# Designing a minibinder against a DOMON domain

How can a small helical protein grip a surface made largely of loops? This site, on a DOMON domain-containing protein from the mimosoid clade, mixes backbone groups that need hydrogen-bond partners with oily side chains that prefer shelter from water.

Target sequence: MQTMLKLVLGFSVLTSLFLTSSAQNCSNYTFNSSRVFSKCRDLPHLSSHLYWTFNQSSGQLDIAYRHDGINSTNKWVAWALNPTGSLTAAMPGAQALVAILQNGTTRAYTSPISSYSTQLQAGNLSFPVTGLTATYQNSEIIIFATLSLNRNVSSMIHTWQEGMVSGSTPQAHAMSSDNLNAKETLNLV

Starting binder: KIWNLKEFIESAEDAFIQPGLTKKEVKFIKEFLKKFRKENKNRKSFSIEDLVKTAKEIQRKIEEMRQ

Predicted structure:
């Protein structure tokens, strides 16, 4: 009885992991690098997952934004924090990390967003960013960065978006429910 | 999610003004929403379905402008 139960449980765990491998939840995901994060959240839209470690004593935020199901070799994805935003104004003042996937290779840059700057132009964010990189493997784009935030911050608006590229230029995304609602309050602590 | 008119217009502008639009297209969206606010001044609530419907109308008109 116990030996069969242990074998059945082992088999069920393996088959469950195997059956869910294409869109793994954040708690069961392992990065190819040795990166580890203390918190994660499966975001409600755009097949997106956020991982973070916030050291409130230093204000340092380590993040990974993972977008799975990337079946094109020419896309952009972006994840942003908005220190001055709200759920009705998540885009103006957003401080974005942008990944461009072009012909199967990635590059990443920072872009501050305003109501008047809609082209994701490269530019410095309102907080320091280090270690910015992006990867494309296994149909996933992942953005990694370290952000230096105010130590008194406990939550912030974040937003994420995706679209196609024309050459190297981001194009507006489809106006679907997922694309229009990819925003929420992020609790850092 | 249910919005009043003010919240709906703010949420719509935030969602519709996105990367890849030209200045002319951004201006069009702002004017469209200004007109929408006037035409719906007596409506008390809006849903996510209203947001998507409005987005699709705007997207159709922008596509016409690009031709």
């Amino acid at each position: 009885m116990q030996t069969m139960l242990k074998l059945v449980l082992g088999f069920s765990v393996l088959t469950s992991l195997f059956l869910t491998s294409s869109a793994q939840n954040c708690s069961n995901y392992t990065f190819n690098s040795s990166r580890v994060f203390s918190k994660c959240r499966d975001l409600p839209h755009l097949s997106s997952h956020l991982y973070w470690t916030f050291n409130q004593s230093s204000g340092q935020l380590d993040i990974a934004y993972r977008h799975d199901g990337i079946n094109s070799t020419n896309k952009w994805v972006a994840w942003a924090l908005n220190p001055t935003g709200s759920l009705t104004a998540a885009m103006p003042g957003a401080q974005a990390l942008v990944a461009i996937l072009q012909n199967g290779t990635t590059r990443a840059y920072t872009s501050p967003i305003s109501s008047y700057s809609t082209q994701l132009q490269a530019g410095n964010l309102s907080f320091p960013v280090t270690g910015l990189t992006a990867t494309y493997q296994n149909s996933e784009i992942i953005i990694f960065a370290t952000l230096s935030l105010n130590r008194n911050v406990s939550s912030m608006i974040h937003t994420w978006q995706e679209g196609m590229v024309s050459g190297s230029t981001p194009q507006a995304h489809a106006m679907s429910s997922d694309n229009l609602n990819a925003k929420e309050t992020l609790n850092l602590v | 999610k249910i919005w009043n008119l003010k919240e709906f217009i703010e949420s719509a502008e935030d969602a519709f003004i996105q990367p890849g639009l030209t200045k002319k297209e951004v201006k069009f969206i702002k004017e469209f929403l200004k007109k929408f606010r006037k035409e719906n001044k007596n409506r008390k609530s809006f849903s996510i379905e209203d947001l998507v419907k409005t987005a699709k109308e705007i997207q159709r008109k922008i596509e016409e402008m690009r031709q």

Every structure and effect described here comes from a model's prediction of the interface, not from measurement. Residues belong to the binder unless marked as the target's.

## Step 1: L51A

Problem: What happens when L51A shortens a leucine in helix 3?

Solution: Predicted affinity falls sharply. L51 rests against target L180, and the variant cannot be placed reliably. Alanine probably cannot reach far enough to keep that hydrophobic contact.

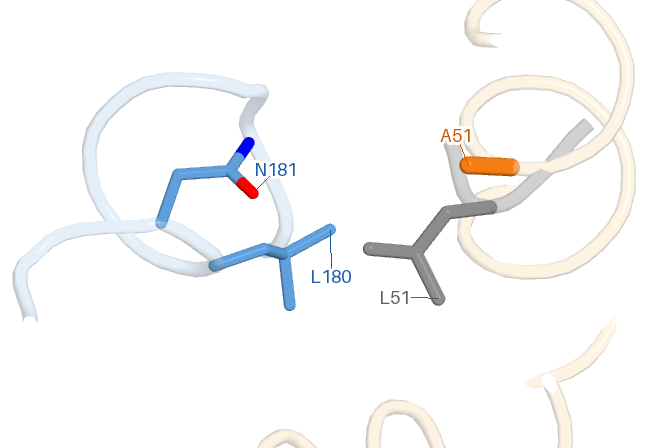
L51A on the earlier pose near target L180 and N181, with the old side chain gray, the new one orange and the target blue. Only one of the repeated predictions is pictured each time, with dashes for its possible hydrogen bonds; the description keeps to bonds found in a majority of the models.

## Step 2: E7N, E10L, L51M

Problem: How do E7N and E10L in helix 1 fare alongside L51M?

Solution: They are predicted to impair binding. Both glutamates only graze target T88, while L51 meets target L180. Flexible methionine may fit there less well, but the new pose is uncertain.

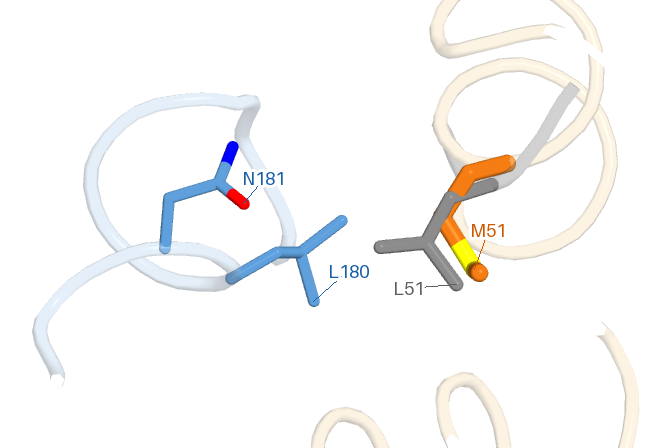
L51M beside target L180 and N181.

## Step 3: S11H, D14L, V52S

Problem: What follows from S11H and D14L in helix 1, with V52S in helix 3?

Solution: The design is less likely to bind, by the model, and has no dependable pose. D14 forms a salt bridge with target K183 and hydrogen-bonds to the backbone of target A90 and M91. Leucine's side chain can do neither, a plausible cause, though V52S also alters a contact with target S177.

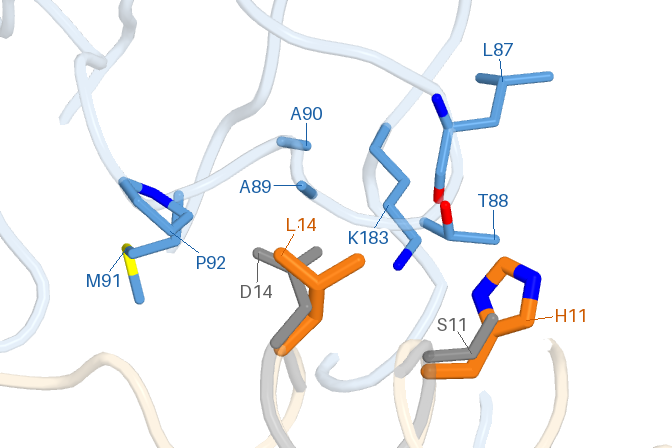
D14L and S11H on the earlier pose, near target T88, A90, M91 and K183.

## Step 4: D14W, A15Q, I17L, Q59M

Problem: What if D14W and A15Q enlarge helix 1 residues, joined by I17L in the following loop and Q59M in helix 3?

Solution: The set is predicted to destabilize the complex. Tryptophan lacks D14's charge, and glutamine may crowd target L180 where A15 fits. Without a trustworthy structure, these remain inferences.

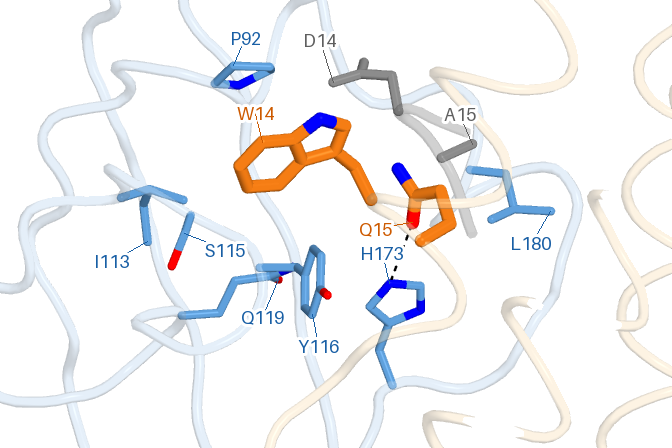
D14W and A15Q with target P92, Y116, H173 and L180.

## Step 5: D14L, I17L, G20Q, L51W

Problem: How do the loop edits I17L and G20Q combine with D14L and L51W?

Solution: Predicted affinity drops steeply. The aspartate is gone again, and a bulky ring replaces the leucine facing target L180. Either could matter, but the resulting contacts are unresolved.

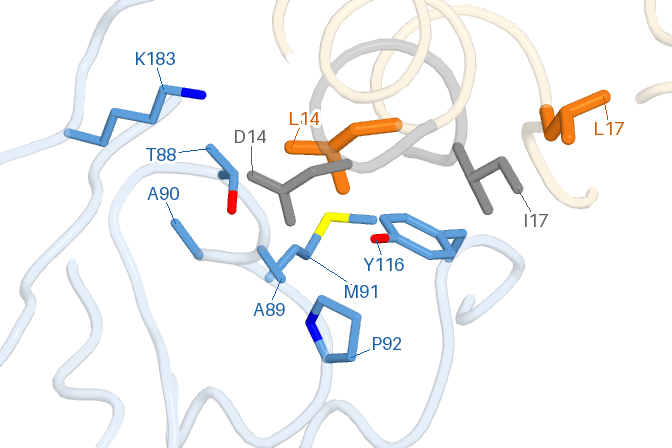
D14L and I17L near target A90, M91 and K183.

## Step 6: P19M, V52M, A55M, Q59R

Problem: What does P19M in the loop do together with V52M, A55M and Q59R in helix 3?

Solution: By the model, binding becomes much less likely, and no clear pose emerges. P19 nestles against target W76 and L120, V52 against target S177, and A55 and Q59 against target M175. Longer side chains may overfill these spaces.

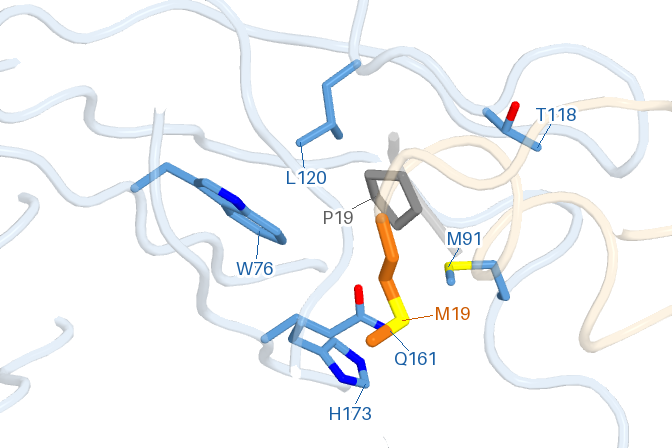
P19M on the earlier pose, near target W76 and L120.

## Step 7: I17D, P19E, Q59A

Problem: What if I17D and P19E add acids to the loop while Q59A trims helix 3?

Solution: This is predicted to diminish binding greatly. Charge probably suits the nonpolar surroundings of P19 poorly, though the variant's placement is unsure. The starting design remains the running best.

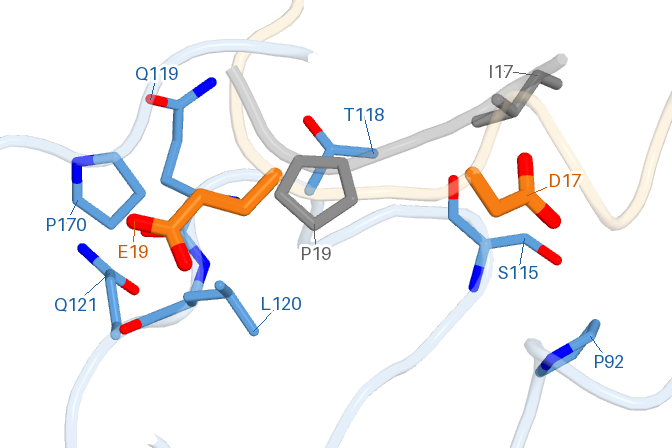
P19E and I17D on the earlier pose, near target P92, T118 and L120.

## Step 8: G20L

Problem: What happens when G20L gives a loop glycine a side chain?

Solution: Predicted affinity rises sharply, making this the running best. Position 20 trades a backbone hydrogen bond with target T118 for packing against target T169. E7 and E10 now engage target T88, while A15 and F16 leave target L180 and Q18 loses a hydrogen bond to target H173. The benefit may therefore come from reseating the binder as well as from leucine's own contact.

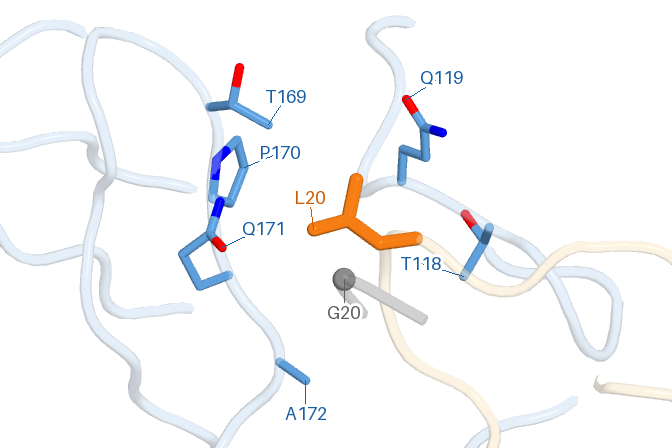
G20L beside target T118 and T169.

## Step 9: K1R, E10P, P19A, V52L

Problem: How does the design respond to K1R at its N-terminus, plus E10P, P19A and V52L?

Solution: The edits are predicted to impair binding severely, leaving the pose in doubt. Proline removes the E10 side chain, which engages target T88, and may distort helix 1. Contacts of P19 with target L120 and V52 with target S177 could also suffer.

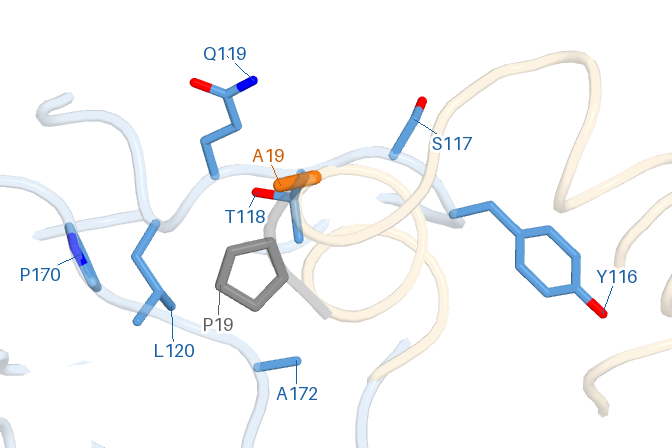
P19A on the earlier pose, near target T118 and L120.

## Step 10: S11R, L20Q, L21M, A55R

Problem: What comes of the helix edits S11R and A55R with the loop edits L20Q and L21M?

Solution: The variant is far less likely to bind, by the model. Arginine may be too large where A55 meets target M175, and glutamine replaces the leucine touching target T169. No reliable structure distinguishes these explanations.

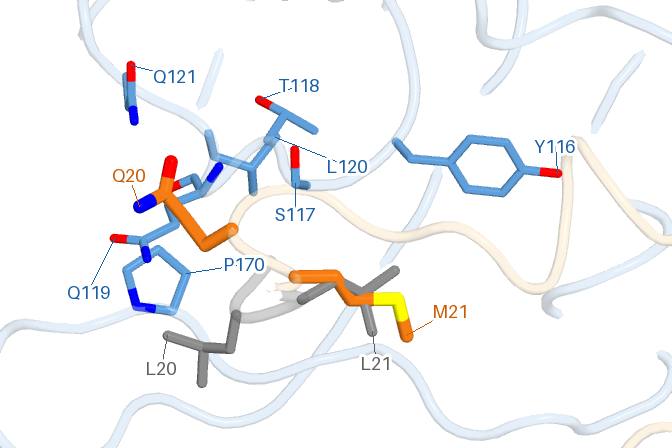
L20Q and L21M on the earlier pose, near target Y116, T118 and Q119.

## Step 11: L21P, K30E, I48M

Problem: What about L21P in the loop, K30E in helix 2 and I48M in helix 3?

Solution: They are predicted to destabilize the complex strongly. Position 30 still touches target Y116, position 48 still meets target S177 and N181, and P21 just brushes target Q119. These contacts do not explain the loss.

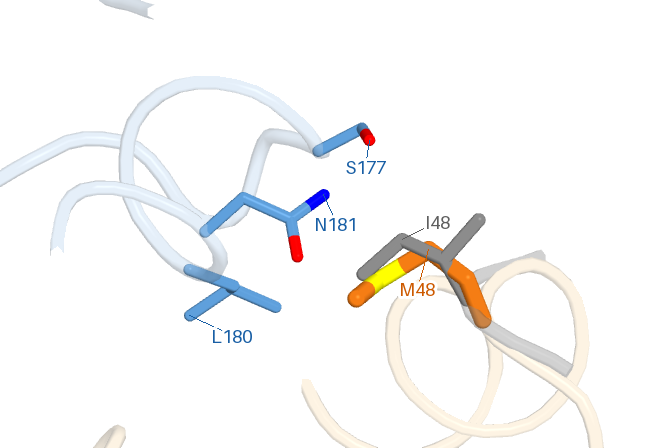
I48M beside target S177, L180 and N181.

## Step 12: I17V

Problem: Does it matter when I17V removes a carbon from a loop side chain?

Solution: Predicted affinity is essentially unchanged, and the running best keeps I17. Valine holds on to target M91 and P92 but loses target S115, suggesting that this last contact matters little here.

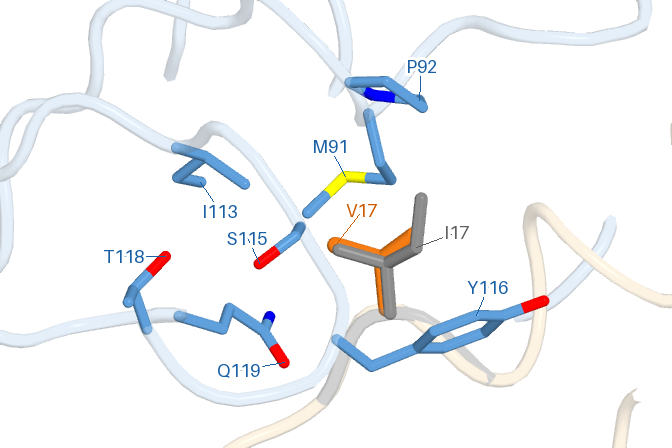
I17V near target M91, P92 and S115.

## Step 13: E10A, Q18F, L21S, Q59T

Problem: How do Q18F and L21S in the loop fare with E10A and Q59T?

Solution: Predicted affinity falls a long way. Position 18 leaves target A172 for target W76, M91 and L120, seemingly good company for phenylalanine, while A10 loses the hydrogen bond to target T88. The new packing apparently fails to offset the set's costs, whose source is not isolated.

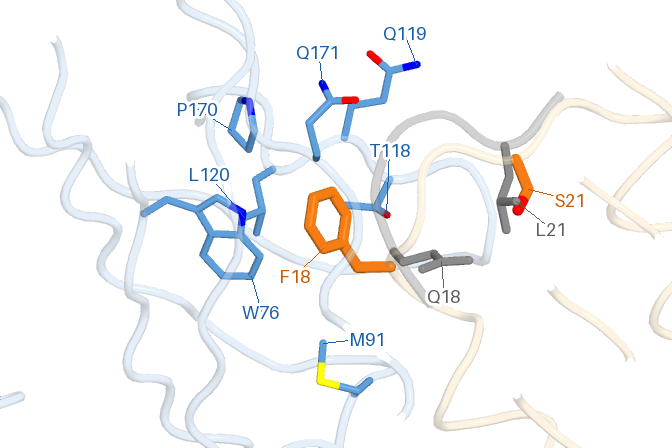
Q18F and L21S with target W76, M91 and L120.

## Step 14: Q18G, P19R, I48M

Problem: What results from Q18G and P19R in the loop, together with I48M?

Solution: They are predicted to boost binding, and all join the running best. G18 and R19 pair their backbones with those of target S115 and T118, respectively. Position 19 leaves target L120, instead hydrogen-bonding to target H173 and lying against target A172 and M175. M48 adds contact with target L180. Gaining glycine and losing proline may free the loop to follow the target backbone, although no edit can be credited alone.

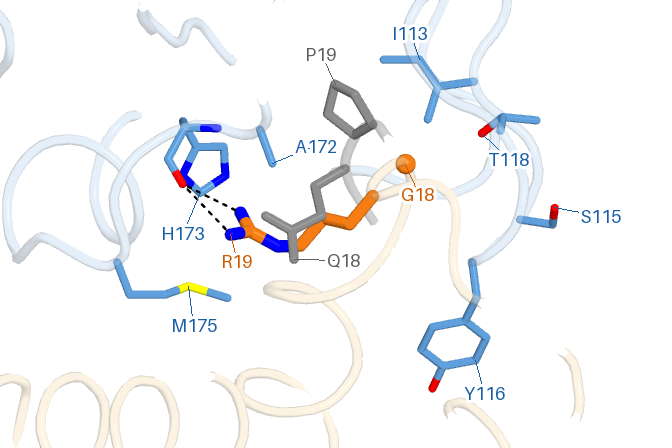
P19R and Q18G near target S115, T118, H173 and M175.

## Step 15: K1Q, E13S, L20G, K56Q

Problem: What if L20G restores the loop glycine, alongside K1Q, E13S in helix 1 and K56Q in helix 3?

Solution: The combination is predicted to stabilize the complex and is carried forward. S13 hydrogen-bonds to target Y116, which E13 hardly touches, and Q56 swaps packing on target M175 for a hydrogen bond to its backbone. Q1 makes no lasting contact. G20 loses packing on target Q119 but keeps backbone bonds to target Y116 and T118, so leucine may be dispensable in the rearranged loop.

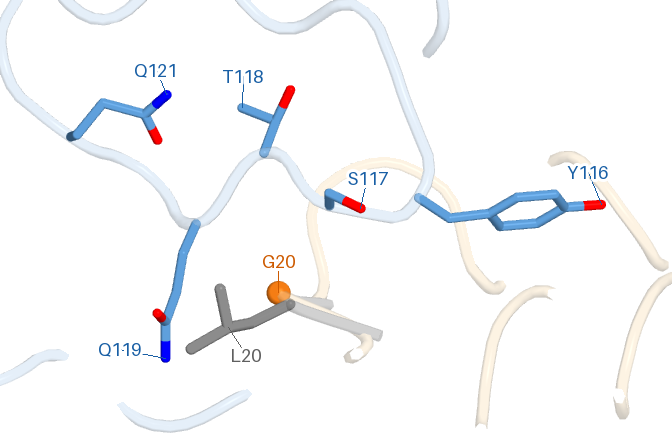
L20G beside target Y116, T118 and Q119.

## What this target wants

The design from step 15 is the overall best and, by the model, is far more likely to bind than the start. Its net edits are K1Q, E13S, Q18G, P19R, I48M and K56Q.

Final binder: QIWNLKEFIESASDAFIGRGLTKKEVKFIKEFLKKFRKENKNRKSFSMEDLVKTAQEIQRKIEEMRQ

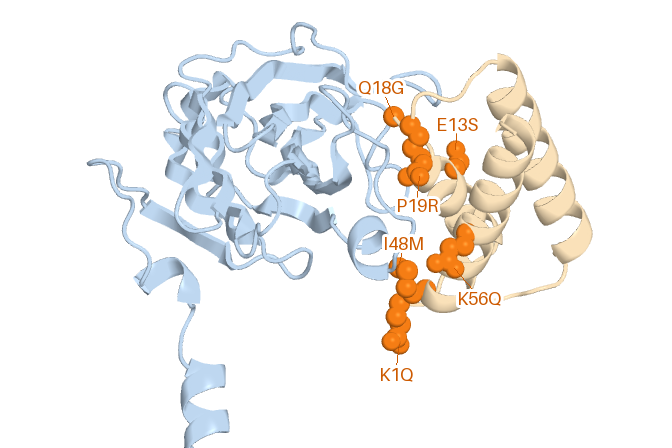
The final complex, with the target pale blue, the binder pale orange and side chains that differ from the start as orange spheres.

In helix 1, the predictions favor aspartate at 14, facing target K183 and the nearby backbone, and polar groups at 10 and 13 for target T88 and Y116. In the loop, they favor isoleucine or valine at 17 against target M91 and P92. Next comes glycine, arginine, glycine at 18 to 20, bonding along the target backbone from S115 to T118 while the arginine reaches target H173. Hydrophobic F16, L21, V26 and I29 surround target Y116.

In helix 3, they favor leucine at 51 against target L180, compact residues at 52 and 55, and a hydrogen-bonding side chain at 56. They argue directly against shrinking L51 to alanine. On the weaker evidence of combined edits, they also discourage hydrophobic replacements for D14, acids at 17 and 19, proline at 10 and bulk at 55.